# Minibinder replacements against secondary thiamine-phosphate synthase enzyme

The target was a bacterial secondary thiamine-phosphate synthase enzyme.

Target sequence: MQVKMQGDCRVENITGQVQAALKQTQLCAGILTIFIKHTTASVLIIEDEPGIRADTKALWERLIPADPDWQHNVRNAGEDNGHSHQRGQLQGQSLTIPFNDGAMTLGTWQQIVVLDFDTRARTRDLVLQVIGE

Starting binder sequence: GSSSSSDADGERVIRFHHFDGDLSPIPLTVVVRVNRRMSDAEIEEAVRDAFDEAPGGDDALDPAARRAAIKAVTAFAIQLLRS

Structure prediction before any mutation:
């Protein structure tokens, strides 16, 4: 699964894409795992509404701000995304969701999102693995 | 569609799907048939054989990812059959 992202703590909702892939398998019950193949992005569950999106950006700038003095930036000419790597390390890159009756067991407000911490637009690659019957 | 039918051996059909890159292509799909009369070792061998026979698997999973997937499917199968 590939997602075009703009970075800068942008959120992309992928719930529909994951649900469509699960439907393609025709499986009734099991587990699925989503993994994002990038050190500067994360996959997680949020309530997806504009206030939470704005709060998410504000939170990560407070916790792990962009800073030219990150050693990743200092040691590698042209790099400016040391904070992006640290944010990804703290948040994580994988998510596992059970499903029954052909549907993920998400609560009413739960949405699966990609959170992109990088400083430049990128295509983000995800792996989805599904085990079931 | 109708669900899988049970047979005299209590056969279960487990599927593993791996989606990478564009979701439009067919995922790597591994199909394993197991039953409760199989030992845990026989289940693992059946899972390993199914991965070996699946078309296009070498390009989809590196060796470490393949070993991890075999372990995950084996664990799922054992839990399914023993509970």

All structures and binding outcomes here are predictions from a modelled interface, not measurements.

## The binder's first strand and its surroundings

Candidate 1 changed Arg15 to His, Phe19 to Ser and Asp20 to Phe in the starting binder, the initial template. It ranked worse. Ser19 kept the backbone hydrogen bond to target Leu128 but lost the ring's packing against target Ala21, Gln24, Thr25 and Leu128. Phe20 traded a salt bridge with target Lys37 for packing, apparently without making up the loss.

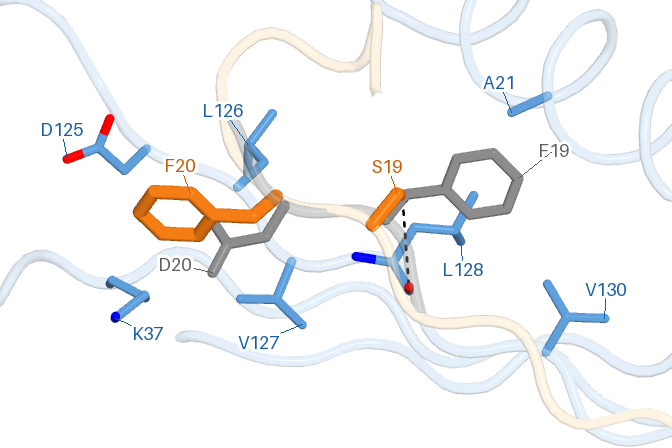
Phe19 to Ser and Asp20 to Phe near target Ala21, Lys37 and Leu128, with old side chains gray, new ones orange and target residues blue. Here and below, any dashes link polar atoms that lie close in one sampled model; the text follows the consensus of the predictions, so the two can differ.

Candidate 2, with Phe16 to Gln, Phe19 to Tyr and Leu23 to Gln, ranked far worse. It could not be placed reliably on the target. All three replacements added polarity at packing positions, which may have weakened hydrophobic contact.

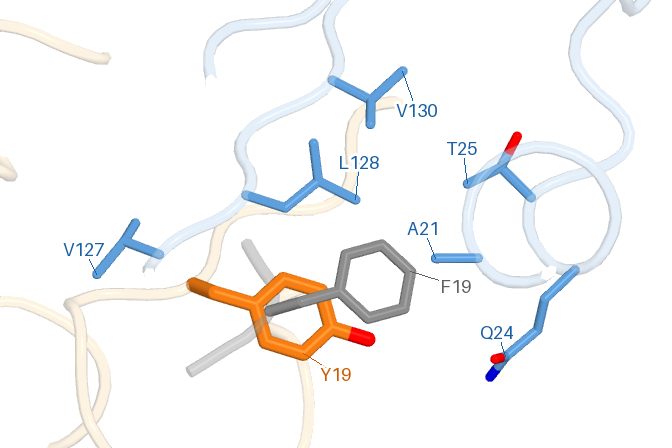
Phe19 to Tyr, laid onto the template's pose, near target Ala21, Thr25 and Leu128.

Candidate 3 combined His18 to Phe, Gly21 to Ile and Leu23 to Ile, and the modelled interface deteriorated sharply. Its position on the target was uncertain. One possible cost was His18's hydrogen bond to target Gln129, which a phenylalanine side chain cannot make.

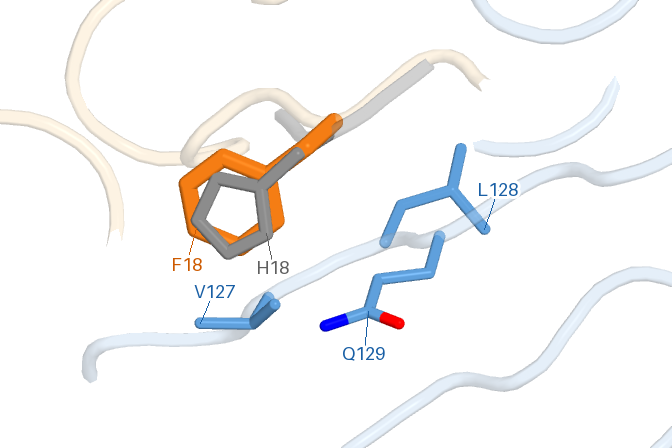
His18 to Phe near target Val127 and Gln129.

Leu23 to Tyr, Ala72 to Ile and Leu80 to Lys made candidate 4, which was expected to reduce affinity greatly. Tyr23 lost the contact with target Met1, and Lys80 only grazed target Glu133, where leucine had packed. Opposite charges did not produce a salt bridge, and binder Phe16 and Phe76 also lost some packing.

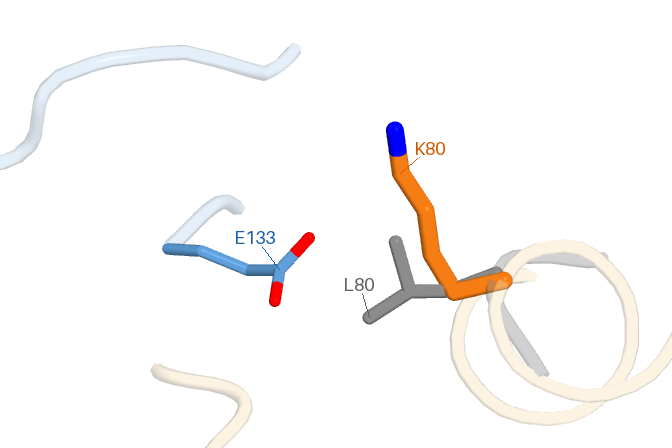
Leu80 to Lys beside target Glu133.

Candidate 5 carried Phe19 to Ala, Asp22 to Tyr and Leu23 to Phe, and ranked worse. Ala19 retained only its backbone bond to target Leu128. Phe23 reached target Ala21 and Leu128, part of the vacated surface, but seemingly could not stand in for the missing ring.

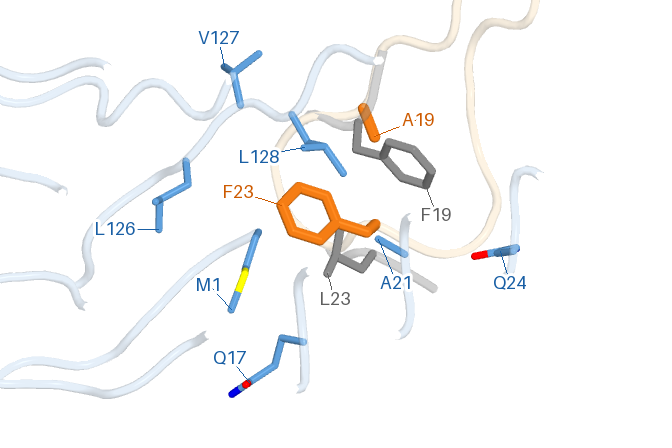
Phe19 to Ala and Leu23 to Phe near target Met1, Ala21 and Leu128.

With Ile14 to Gln, Phe16 to Lys and Val73 to Tyr, candidate 6 ranked far worse. No dependable binding geometry emerged. Phe16 and Val73 had both rested on target Ile131, a nonpolar spot that may have tolerated the charge or added bulk poorly.

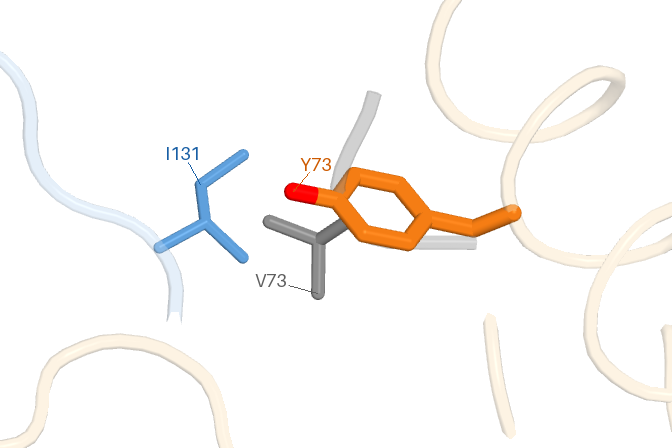
Val73 to Tyr, laid onto the template's pose, beside target Ile131.

In candidate 7, His17 to Gln, Leu23 to Tyr and Pro25 to Asp were expected to reduce affinity. Gln17 kept the backbone bond to target Val130 and the contact with target Thr25, but no longer covered target Leu27, suggesting that a ring fitted better there. Tyr23 again lost hold of target Met1.

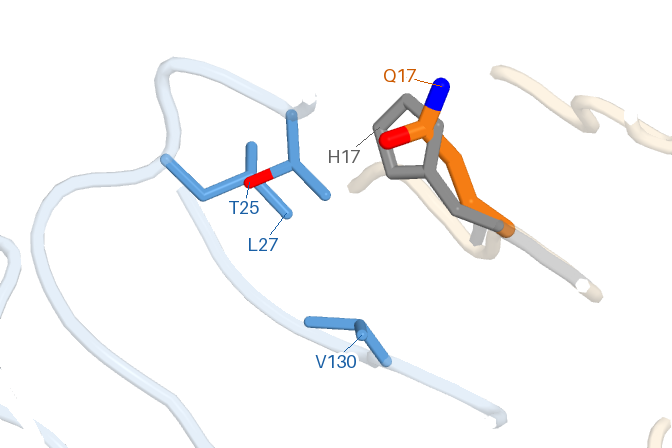
His17 to Gln near target Thr25, Leu27 and Val130.

Candidate 8 introduced Ile14 to Phe, Phe16 to Leu and Phe19 to Leu. The modelled interface deteriorated severely. With no trustworthy placement, the cause stayed unclear, though hydrophobicity alone may not have replaced the broad rings at binder positions 16 and 19.

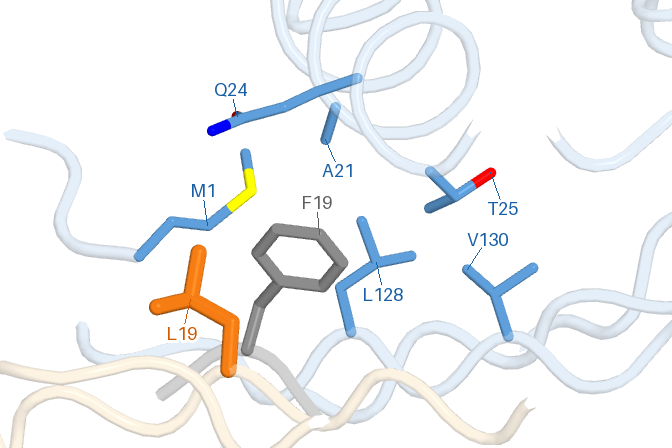
Phe19 to Leu near target Ala21, Thr25 and Leu128.

## The strand, the loop and the second helix

Candidate 9 introduced His17 to Tyr, Leu23 to Phe and Phe76 to Tyr. The modelled interface improved. Tyr17 kept histidine's contacts and added a hydrogen bond to the backbone of target Thr25. Phe23 stayed on target Met1, while Tyr76 extended its packing to target Ile31. Broader aromatic coverage plausibly outweighed the loss of binder Asp20's salt bridge, although no single replacement could be credited. This became the template.

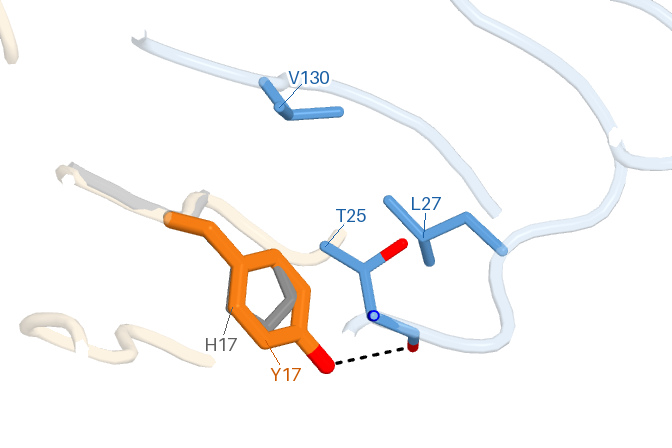
His17 to Tyr near target Thr25, Leu27 and Val130.

Candidate 10, with Phe23 to Leu, Leu61 to Ser and Tyr76 to Leu, ranked far worse. Leu76 held target Ile131 but gave up target Gly30, Ile31 and Gly132. Binder Phe16 and Leu80 lost packing too, so the ring at 76 may have supported its neighbours.

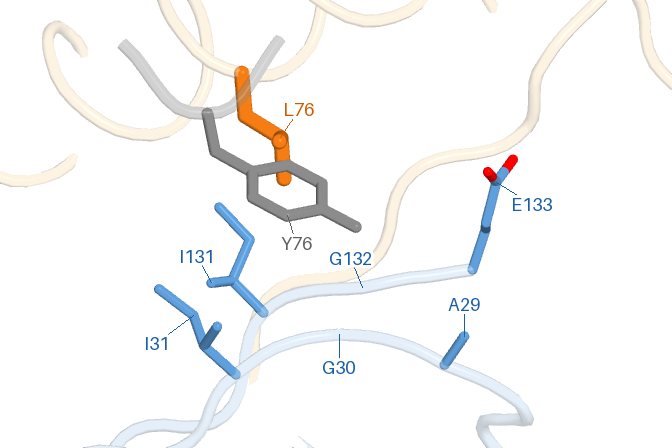
Tyr76 to Leu near target Gly30, Ile31 and Ile131.

His18 to Tyr, Gly21 to Leu and Ile26 to Ser, in candidate 11, were expected to reduce affinity. Tyr18 lost both the hydrogen bond and the packing with target Gln129. New contacts from Leu21 to target Gln2 and Asp125 apparently did not compensate, nor did the return of binder Asp20's salt bridge.

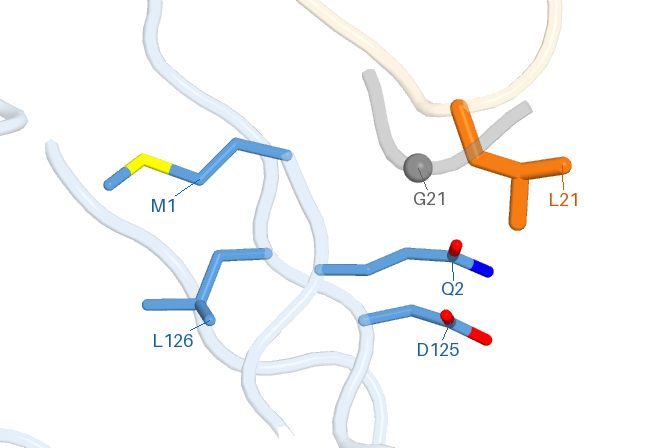
Gly21 to Leu near target Gln2 and Asp125.

Candidate 12 changed Val13 to Gln, Asp20 to Glu and Ala72 to Ile, and ranked worse. Glu20 lay against target Val127 but lacked aspartate's backbone bond to target Met1. Binder Phe16 also slipped off target Ile131, and binder Tyr76 off target Gly30 and Ile31, perhaps crowded by the larger Ile72.

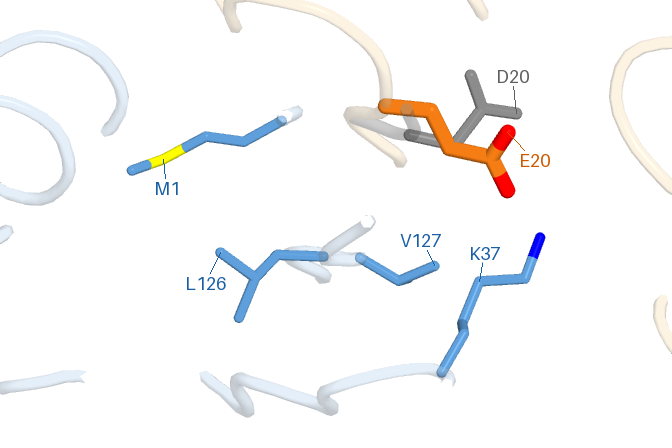
Asp20 to Glu near target Met1, Lys37 and Val127.

Candidate 13 changed Gly21 to Lys, Pro25 to Lys and Met38 to Gln, and ranked better. Lys21 packed against target Gln2 and made backbone bonds with target Met1 and Gln2, where glycine had bonded only to the latter. Binder Phe19, Phe23 and Ile26 gained contacts with target Val130, Val127 and Gln24, respectively, though binder His18 left Val127. Lys25 and Gln38 made no lasting contact, but could have helped the loop settle indirectly. All three replacements passed into the new template.

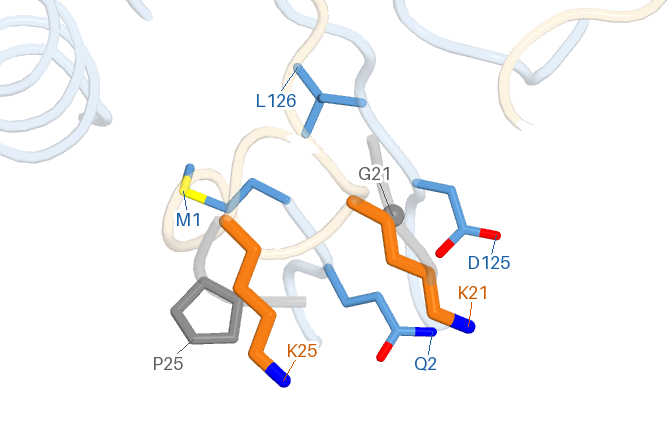
Gly21 to Lys and Pro25 to Lys, shown with target Met1 and Gln2.

## The strand beside target Thr25 and Leu27

For candidate 14, Tyr17 to Phe, Lys21 to Val and Asp52 to Ala were expected to reduce affinity. Phe17 and Val21 reproduced the earlier contacts, and position 52 stayed off the target, so the replaced sites explained little. Nearby, binder Phe23 and Ile26 lost their respective contacts with target Leu126 and Gln24, while other loop contacts formed.

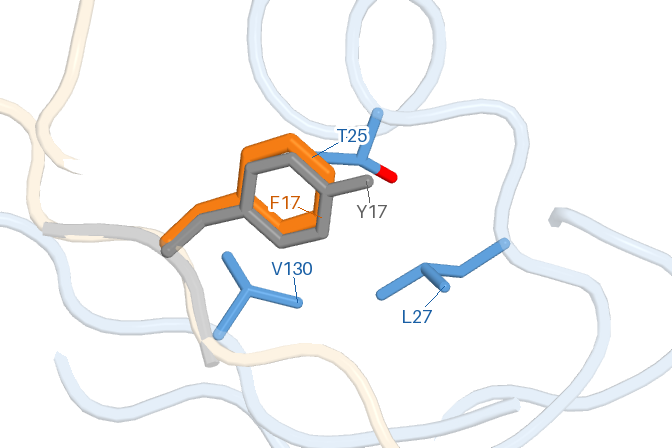
Tyr17 to Phe near target Thr25, Leu27 and Val130.

Candidate 15 combined Ile14 to Tyr, Tyr17 to Phe and Ala72 to Lys, and the modelled interface deteriorated. Phe17 again matched tyrosine's contacts, and Tyr14 reached target Glu133. The cost may have lain elsewhere, as binder Phe16, Ile26 and Tyr76 parted from target Ile131, Gln24 and Gly30, respectively.

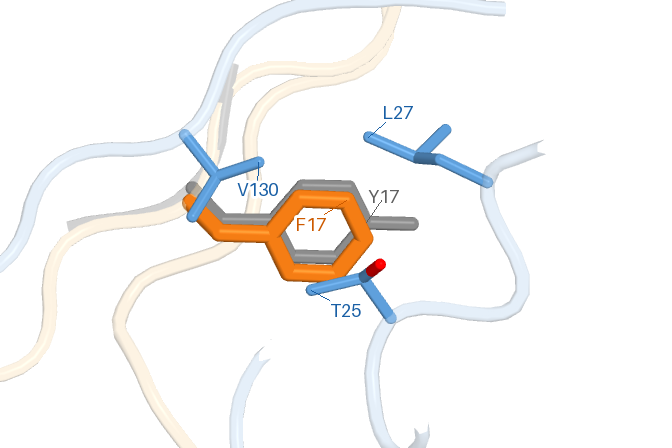
Tyr17 to Phe beside target Thr25 and Leu27.

With Arg12 to Tyr, Phe16 to Tyr and Tyr17 to Ile, candidate 16 ranked worse. Tyr16 added a hydrogen bond to target Gln129, and Ile17 preserved the existing contacts. Neutral Tyr12, however, forfeited the salt bridge to target Glu133, the likeliest source of the decline.

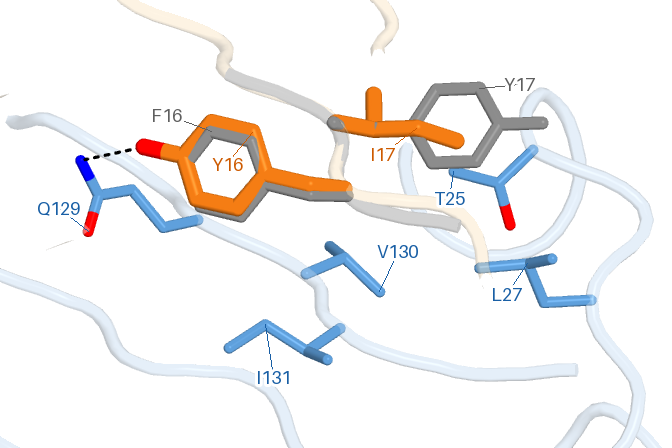
Tyr17 to Ile and Phe16 to Tyr near target Leu27, Gln129 and Ile131.

## The loop and the target's amino terminus

Candidate 17 carried Tyr17 to Glu, Lys21 to Trp and Leu80 to Lys, and was expected to reduce affinity greatly. Trp21 moved its backbone bonding from target Met1 and Gln2 to target Leu126, and binder Phe19 and Phe23 lost some packing, suggesting a displaced loop. Glu17 also let go of target Leu27, while Lys80 scarcely met target Glu133.

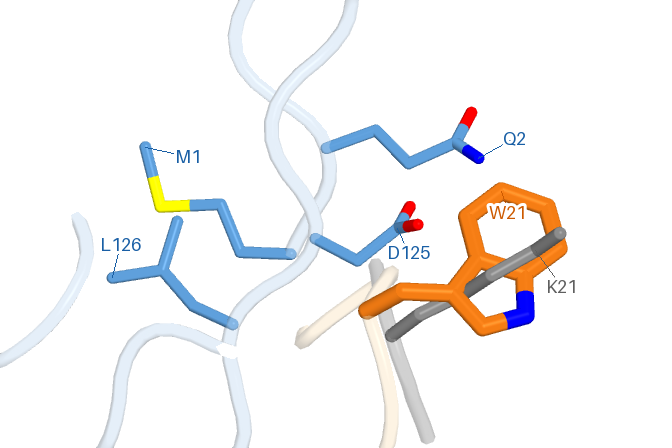
Lys21 to Trp near target Met1, Gln2 and Leu126.

Phe19 to Ala, Lys21 to Tyr and Ala72 to Asn gave candidate 18, which ranked far worse. Alanine's methyl group appeared too small to reach target Ala21, Thr25, Leu128 and Val130, leaving only the backbone bond. Tyr21 still touched target Gln2 but lost lysine's backbone pairing.

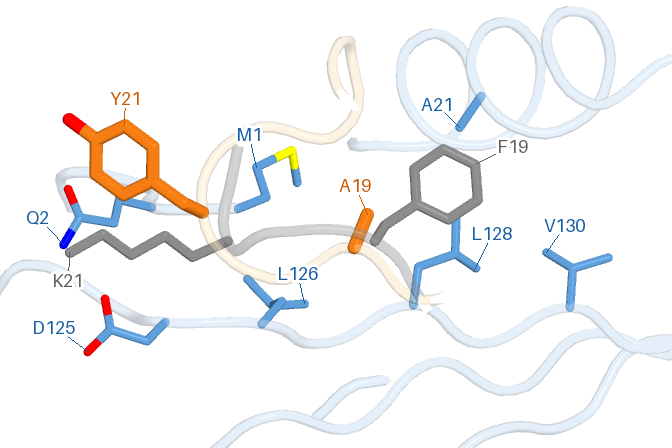
Phe19 to Ala and Lys21 to Tyr near target Gln2, Ala21 and Leu128.

Candidate 19 changed Phe19 to Leu, Ser24 to Ala and Leu80 to Phe. The modelled interface deteriorated sharply. Of the ring's partners, Leu19 kept only target Leu128. Because Ala24 gained a backbone hydrogen bond to target Gln24 and Phe80 stayed on target Glu133, the shrunken contact at 19 seemed the main cost.

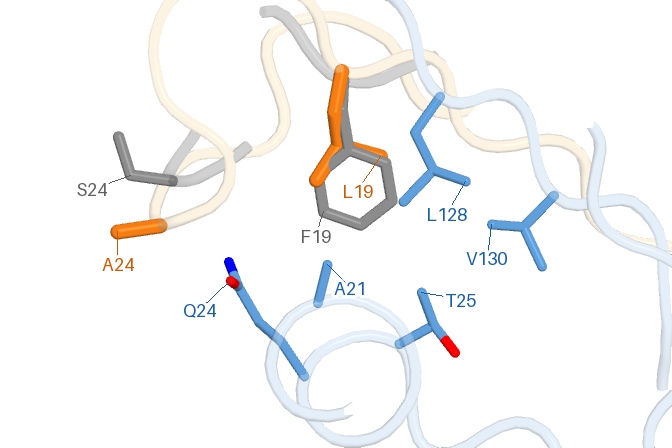
Phe19 to Leu and Ser24 to Ala near target Ala21, Gln24 and Leu128.

## The whole interface

Candidate 13 was the best design and ranked far better than the start, with a confidently predicted interface. It carried His17 to Tyr, Gly21 to Lys, Leu23 to Phe, Pro25 to Lys, Met38 to Gln and Phe76 to Tyr.

Final binder sequence: GSSSSSDADGERVIRFYHFDKDFSKIPLTVVVRVNRRQSDAEIEEAVRDAFDEAPGGDDALDPAARRAAIKAVTAYAIQLLRS

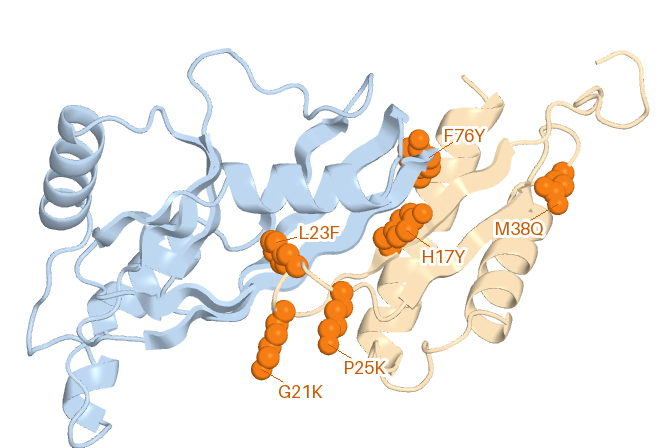
The final complex, with the target pale blue, the binder pale orange and side chains that differ from the start as orange spheres.

The predictions favored a binder whose strand and loop paired, backbone to backbone, with target Leu128, Val130 and Gly132, with aromatic side chains covering the surface alongside. Binder Phe19 was the clearest case, since every candidate that replaced it ranked worse. The other favored rings were Phe16 on target Ile131, Tyr17 on target Thr25 and Leu27, Phe23 between target Met1 and Leu128, and Tyr76 over target Gly30 and Ile31. Binder Val73 and Leu80 added aliphatic packing.

Among polar contacts, the predictions favored binder Arg12 opposite target Glu133, binder His18 bonded to target Gln129, and the backbone of binder Lys21 paired with target Met1 and Gln2. They disfavored smaller side chains at binder positions 19 and 76, loss of the ring at 16 or 17, branched or aromatic residues at 21, anything tried in place of Ala72, and lysine at 80. Replacements always came in groups, so each of these preferences remains an inference.